Mutating a minibinder against CyaY

The target is the iron-sulfur cluster assembly protein CyaY from Alphaproteobacteria: MTIDESGFETLAEQWLERLSRALEAASDDIDVELLGGVLTAELEDGRTFVLNKHAPLRQLWLSSPLSGASHFDHAEGSWRSTRGGRDLASTLVEDFARAGIVLDLER

The starting design is a 94-residue minibinder: MQRLIDRAEELVRRLEAQARRDAEPGSDEWYSAADLRAVLEYLRDDPGIEPAKRRVGLKMLAGLVQAVLPVPGRPPVPHADVLALLAQIRDEVQ

In silico complex, binder last:
Amino acid sequence: MTIDESGFETLAEQWLERLSRALEAASDDIDVELLGGVLTAELEDGRTFVLNKHAPLRQLWLSSPLSGASHFDHAEGSWRSTRGGRDLASTLVEDFARAGIVLDLER
Amino acid sequence: MQRLIDRAEELVRRLEAQARRDAEPGSDEWYSAADLRAVLEYLRDDPGIEPAKRRVGLKMLAGLVQAVLPVPGRPPVPHADVLALLAQIRDEVQ
Repeated sequence: MTIDESGFETLAEQWLERLSRALEAASDDIDVELLGGVLTAELEDGRTFVLNKHAPLRQLWLSSPLSGASHFDHAEGSWRSTRGGRDLASTLVEDFARAGIVLDLER
Repeated sequence: MQRLIDRAEELVRRLEAQARRDAEPGSDEWYSAADLRAVLEYLRDDPGIEPAKRRVGLKMLAGLVQAVLPVPGRPPVPHADVLALLAQIRDEVQ
């Protein structure tokens, strides 16, 4: 079943809030902000991750300073790459690990 | 701010032209240009924007610009122009 716009907004916001908390827990040195459906995470060296809602396509869009731009839609309880790559959580865990930050996205 | 907007506009025009030539509609390159365009219009067209929203918009712009930096196999965008724009954004955020 395809989620509708209201379901997309709820799931996306919940995921962004969870990520925000996980980032704050992972490091005091990340400047994390979540406002208006846009999450920004600025590392100490100025590199910035951006994860934002893209409502027209019901997607989350990641701009990673390490892996570039990626787009994810929600399927089967997770945010999956639209291009068959790793899912959103795996991408973030791996990218932050390359930046020296252990990100725990489990409950 | 005007110099920042002008420089970002030039980058977006290059990305849009490249996407029309080389990128499939819906590709990461195509959407990266569209997202940059939307953020620029938001920053340019809302003179009464709240300081907190302006700061988030500038940080979003920085992240999107950083994502344009070379990934193996991607068409070139002048690296020096991208770095100069990032420096201007960071100055504006402070």

The site lies mostly on the target's beta strands. From the binder's helix 3, Arg55 and Lys59 pair with acidic target residues, while Val56 and Met60 cover a nonpolar patch around target Val38. Binder helix 2 reaches target Trp61 and Arg83. All structures and binding effects here are computed, so they are plausible estimates rather than measurements.

Binder Gln66, in helix 3, hydrogen-bonds to the backbone of target Gly46 and Thr48 and rests against target Arg47. Does Gln66Arg compromise binding relative to the starting design? Yes, predicted binding is weaker, and the starting design remains the running best. The variant cannot be placed reliably on the target. An added positive charge may sit poorly beside target Arg47.

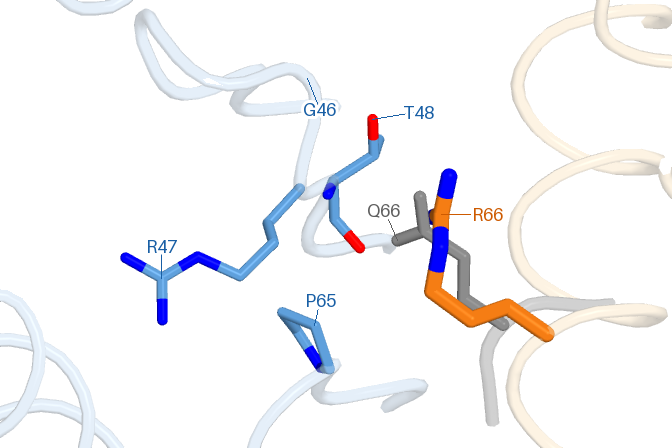
Gln66Arg is shown with the old side chain gray, the new one orange, and target Gly46, Arg47, Thr48 and Pro65 blue. These views use one predicted model apiece and draw its polar contacts as dashes; the discussion ignores those that don't recur across predictions.

Next to binder Gln66 and its backbone bonds, Ala67 lies against target Ser63 and Gly68. Is Gln66Glu with Ala67Arg predicted to strengthen or weaken binding? The pair is predicted to weaken it and is dropped. No dependable arrangement emerges, so contacts cannot show which mutation is responsible.

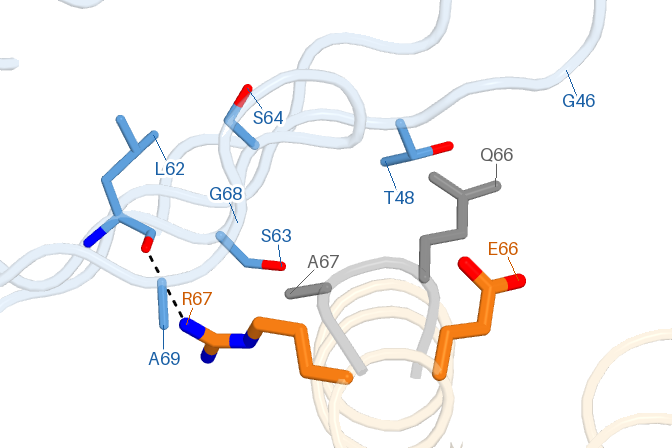
Gln66Glu and Ala67Arg appear near target Gly46, Thr48, Ser63 and Gly68.

Binder Gly63, in helix 3, only grazes target Thr48, Val50 and Ser63, while binder Gln66 bonds to the target's backbone. How does Gly63Ala with Gln66Tyr compare with the running best? It is predicted to outperform it by far, and both mutations are kept. Ala63 fits against target Thr48 and Val50, and Tyr66 against target Gly46, Arg47 and Pro65. Fuller packing may help, though neither mutation is isolated. The binder also shifts: its Arg7 reaches target Glu42 and its Arg74 reaches target Pro65 and Ser67, while helix 2 loses contacts and its Lys59 releases target Asp31.

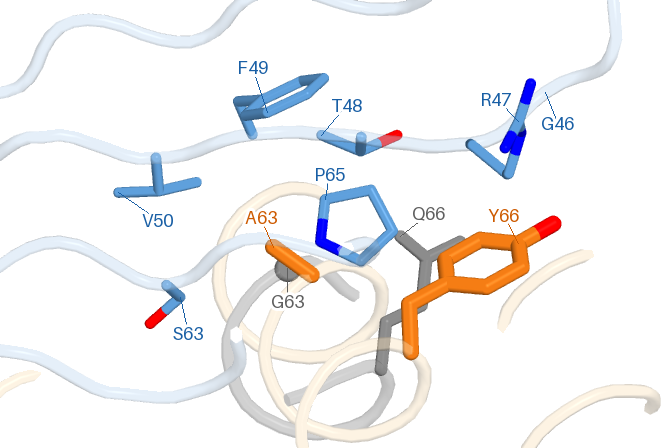
Gly63Ala and Gln66Tyr appear with target Gly46, Arg47, Thr48, Val50 and Pro65.

Binder Arg3, in helix 1, now forms a salt bridge with target Glu42. Does Arg3Gln compromise binding? Yes, predicted binding falls sharply, so Arg3 stays. Glutamine finds no lasting contact, and binder Arg74 loses its bond to target Pro65. Positive charge here may help orient the binder toward the acidic target surface.

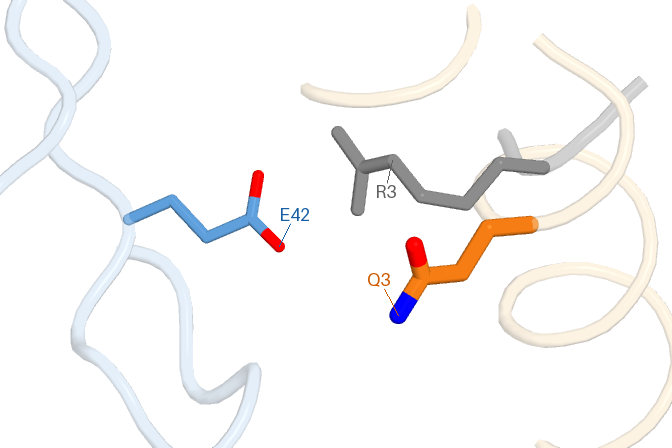
Arg3Gln is shown with target Glu42.

Binder Arg74, in a loop, bonds to the backbone of target Pro65 and touches target Ser67 and Gly68. Binder Asp81, in helix 4, pairs with target Arg83. Is Arg74Glu with Asp81Ser predicted to strengthen or weaken binding? The pair is predicted to weaken it greatly and is discarded. The variant's placement is uncertain, but reversing one charge and removing another plausibly disrupts both attachments.

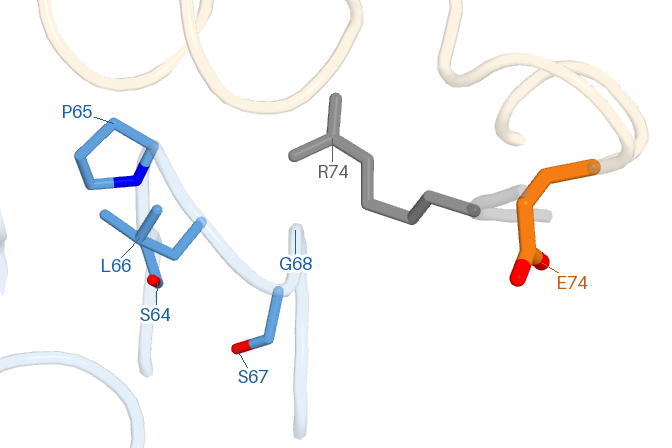
Arg74Glu is overlaid on the earlier design's pose, beside target Pro65, Ser67 and Gly68.

Binder Glu92, in helix 4, rests against target Val38. How does Glu92Trp compare with the running best? It is predicted to do far better and is carried forward. Trp92 covers target Leu35 and Val38 and hydrogen-bonds to the backbone of target Gly36, while binder Lys59 regains its salt bridge with target Asp31. A broad indole ring with a hydrogen-bond donor probably suits this nonpolar patch better than a carboxylate does.

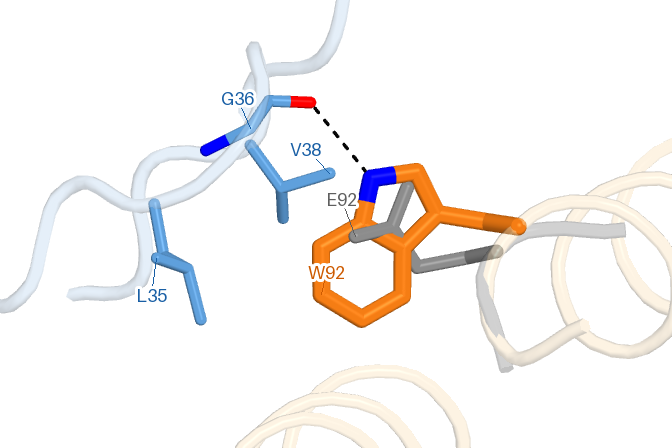
Glu92Trp appears with target Leu35, Gly36 and Val38.

Binder Tyr66 lies against target Gly46, Arg47 and Pro65, and binder Ala84, in helix 4, against target Trp61. Does Tyr66Ala with Ala84Ile compromise binding? Yes, it is predicted to, and neither mutation is kept. Ile84 still meets target Trp61, but Ala66 has no stable partner, and binder Met60, Ala63 and Gln88 lose some packing. Removing the ring may leave a gap, or isoleucine may crowd the interface.

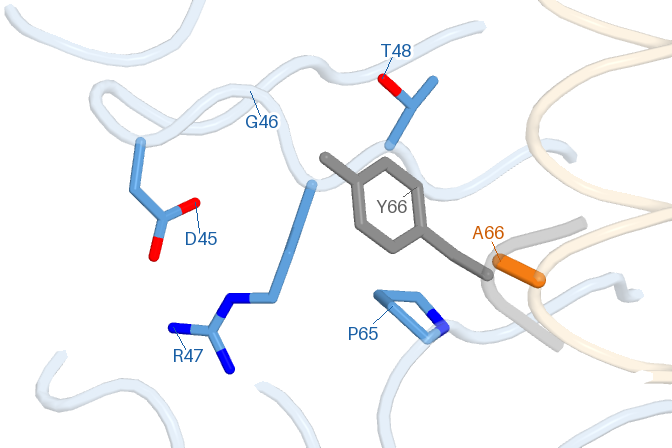
Tyr66Ala is shown near target Gly46, Arg47 and Pro65.

Binder Arg74 still bonds to target Pro65 and lies along target Ser67 and Gly68. Is Arg74Gln predicted to strengthen or weaken binding? It is predicted to weaken it greatly, so the running best stands. Of those partners, Gln74 keeps only Ser67, and binder Arg7 loses its bond to target Gly46. The shorter, neutral side chain probably lacks the reach or charge to hold the target's backbone carbonyl.

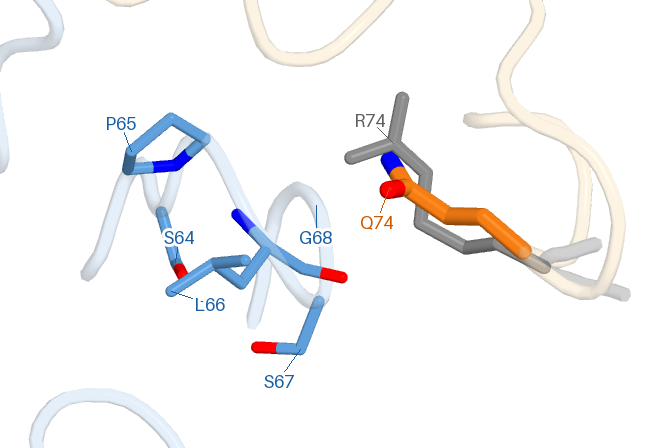
Arg74Gln appears beside target Pro65, Ser67 and Gly68.

Binder Arg7, in helix 1, pairs with target Glu42 and bonds to the backbone of target Gly46, while binder Ala84 touches target Trp61. How does Arg7His with Ala84Met compare with the running best? It is predicted to do far worse and is dropped. His7 keeps the backbone bond and rests on Gly46 but lacks the salt bridge, and Met84 still touches Trp61. Lost charge or added bulk could be responsible.

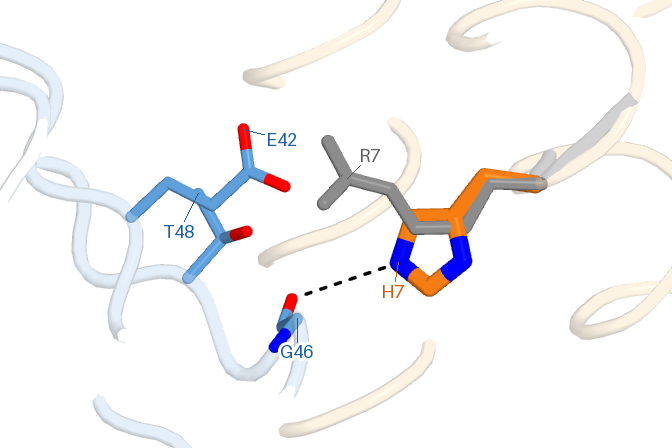
Arg7His is shown with target Glu42, Gly46 and Thr48.

Binder Tyr66 spans target Gly46, Arg47 and Pro65, and binder Ala84 adjoins target Trp61. Does Tyr66Glu with Ala84Leu compromise binding? Yes, predicted binding is much weaker, and both are discarded. Leu84 stays against Trp61, but Glu66 merely brushes Arg47, and binder Ala67, Arg74 and Val77 lose contacts along target Ser67 to Ala69. Glutamate is probably a poor substitute for the ring, though leucine may contribute.

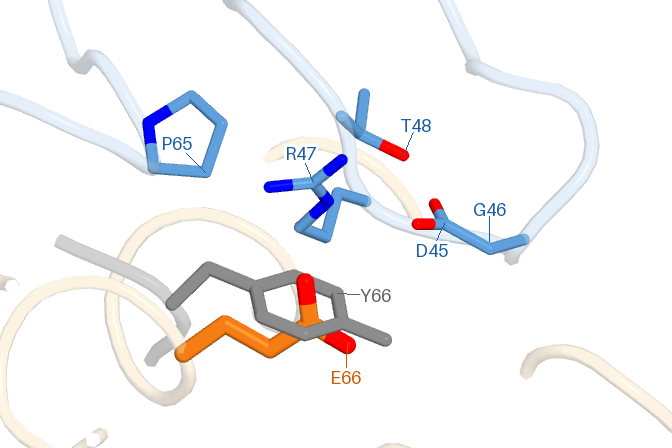
Tyr66Glu appears near target Asp45, Gly46, Arg47 and Pro65.

Binder Val77, in a loop, sits against target Gly68 and Ala69, and binder Ala84 against target Trp61. Is Val77Leu with Ala84Lys predicted to strengthen or weaken binding? The pair is predicted to weaken it greatly and is not kept. Lys84 retains its partner, but Leu77 touches only target Ala69. Binder Ala63 and Tyr66 lose some packing, and binder Arg74 its backbone bond, suggesting that larger side chains unsettle a close fit.

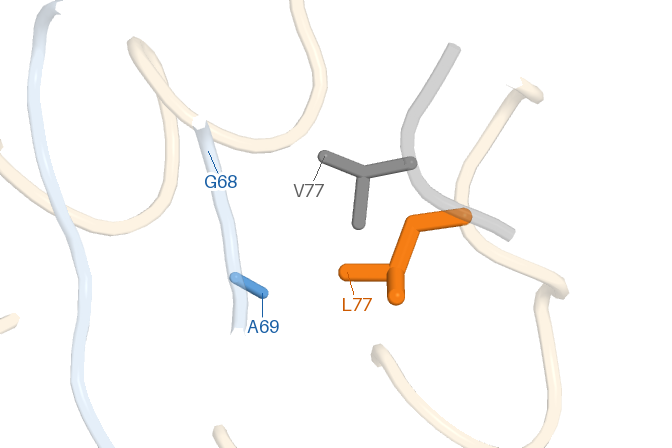
Val77Leu is shown with target Gly68 and Ala69.

Binder Gln88, in helix 4, hydrogen-bonds to target His54 and the backbone of target Lys53, and touches target Trp61. Binder Tyr66 covers target Gly46, Arg47 and Pro65. How does Tyr66Gln with Gln88Phe compare with the running best? It is predicted to roughly match it, so neither mutation is adopted. Gln66 bonds to the backbone of target Gly46 and Thr48, and Phe88 meets target Val38 and Asn52. Binder Arg74 gains target Leu66, while binder Arg7 loses its backbone bond. These exchanges of packing and hydrogen bonding may offset each other.

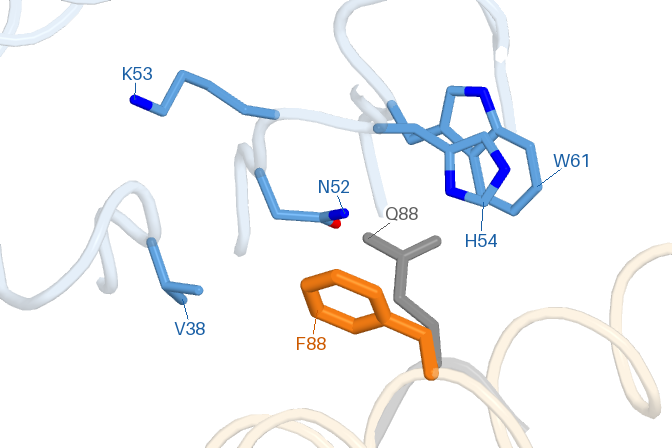
Gln88Phe appears among target Val38, Asn52, Lys53, His54 and Trp61.

Binder Arg55, in helix 3, forms a salt bridge with target Glu33, and binder Arg74 holds the backbone of target Pro65. Does Arg55Phe with Arg74Gln compromise binding? Yes, the predicted loss is large, and both are dropped. No trustworthy binding geometry results. Since Arg74Gln already does badly alone, this says little about Phe55.

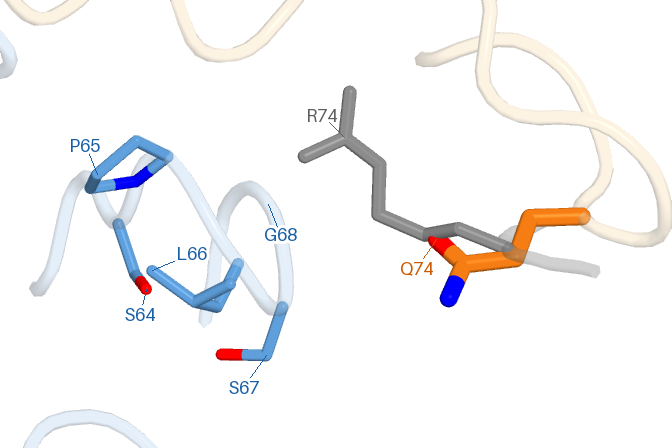
Arg74Gln is overlaid on the earlier design's pose, near target Pro65, Leu66 and Ser67.

Binder Leu85, in helix 4, leans on target Trp61, and binder Gln88 engages target Lys53, His54 and Trp61. Is Leu85His with Gln88Phe predicted to strengthen or weaken binding? The pair is predicted to strengthen it and joins the running best. His85 stays against Trp61 and adds hydrogen bonds to target Ser63 and His71, while Phe88 again meets target Val38 and Asn52. A polar ring may suit the mixed surroundings of position 85, although neither mutation is tested alone.

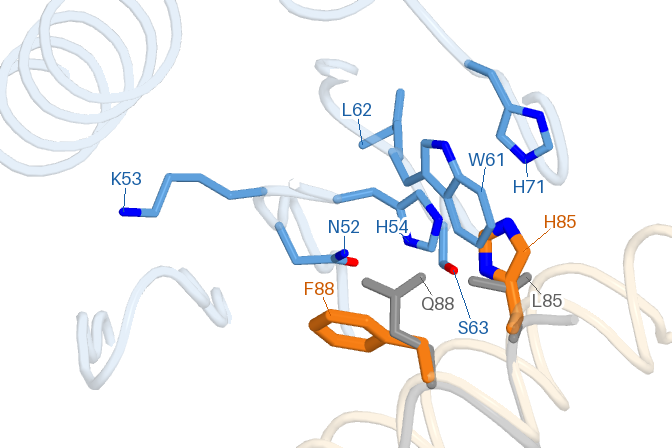
Leu85His and Gln88Phe appear with target Asn52, His54, Trp61, Ser63 and His71.

Binder Ala23, in a loop, has no consistent target contact, while binder Arg74 engages target Pro65, Ser67 and Gly68. How does Ala23Ser with Arg74Lys compare with the running best? It is predicted to outperform it, and both are kept. Ser23 also lacks a partner. Lys74 preserves the backbone bond to Pro65 and lies against target Leu66 and Ser67, while binder Arg3 loses its salt bridge with target Glu42. Lysine plausibly supplies the reach and charge that glutamine lacks, but the contacts do not clearly explain the gain.

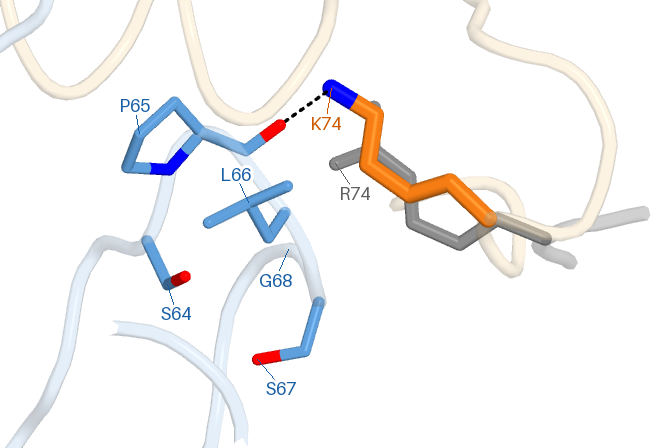
Arg74Lys is shown beside target Pro65, Leu66, Ser67 and Gly68.

Binder Arg7 now bonds only to the backbone of target Gly46, and binder Ala84 still touches target Trp61. Does Arg7Tyr with Ala84Ile compromise binding? Yes, predicted binding drops steeply, and the running best is unchanged. Both new residues keep those interactions, so the contacts leave this result unexplained.

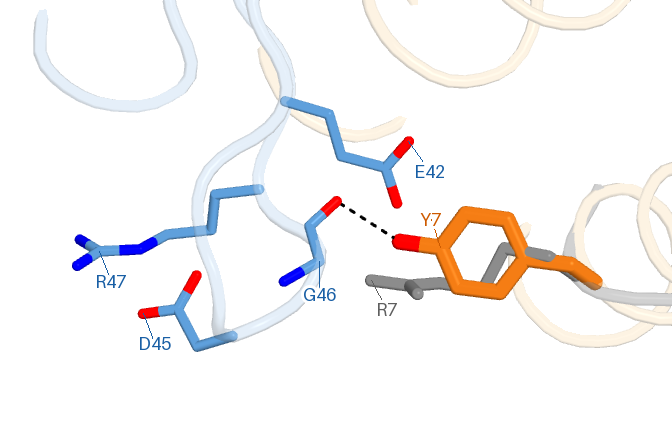
Arg7Tyr appears near target Glu42, Asp45, Gly46 and Arg47.

Binder Tyr66 rests on target Gly46, Arg47 and Pro65, and binder Ala67 on target Ser63 and Gly68. Is Tyr66Asn with Ala67Val predicted to strengthen or weaken binding? The pair is predicted to weaken it greatly and is discarded. Asn66 makes no lasting contact. Val67 extends to target Ala69, while binder Val77 loses target Gly68 and Ala69. Asparagine may be too short, and the new valine may displace the binder's loop.

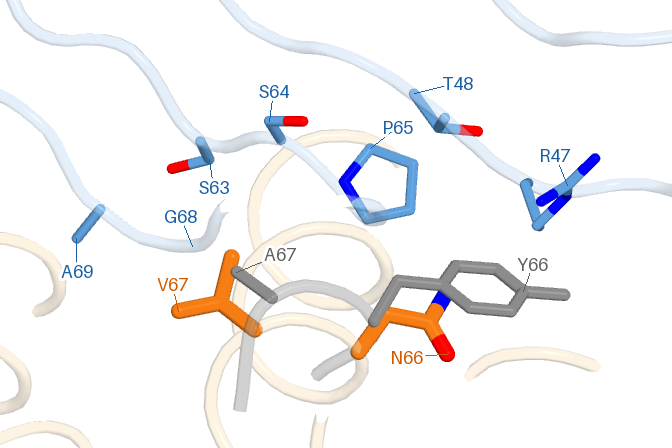
Tyr66Asn and Ala67Val appear with target Arg47, Ser63, Pro65, Gly68 and Ala69.

The best design overall carries Ala23Ser, Gly63Ala, Gln66Tyr, Arg74Lys, Leu85His, Gln88Phe and Glu92Trp. It has a confidently modelled interface and is predicted to bind far better than the start: MQRLIDRAEELVRRLEAQARRDSEPGSDEWYSAADLRAVLEYLRDDPGIEPAKRRVGLKMLAALVYAVLPVPGKPPVPHADVLAHLAFIRDWVQ

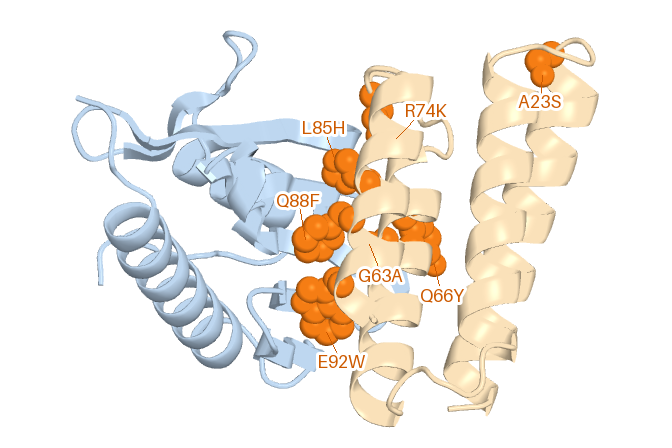
The final complex shows the target in pale blue and the binder in pale orange, with side chains that differ from the start as orange spheres.

Against this target, the predictions favor an interface carried by binder helices 3 and 4 and the loop between them. The target's Leu35, Val38 and Val50 suit nonpolar cover from binder Val56, Met60, Ala63, Phe88 and especially Trp92, the only gain traced to a single mutation. Binder His85 combines packing on target Trp61 with nearby hydrogen bonds. Binder position 66 appears to need an uncharged side chain that reaches target Gly46: tyrosine serves, and glutamine is comparable when accompanied by Phe88.

The predictions also favor a long, positive side chain at binder position 74 for the backbone of target Pro65. The best design retains Arg55 and Lys59 opposite target Glu33 and Asp31, Asp81 opposite target Arg83, and arginines at positions 3 and 7. The clearest things to avoid in the binder are glutamine at 3 or 74 and arginine at 66. Short or acidic residues at 66, replacements for Arg7, and larger residues at 67, 77 or 84 also look unfavorable, though that evidence comes only from paired mutations.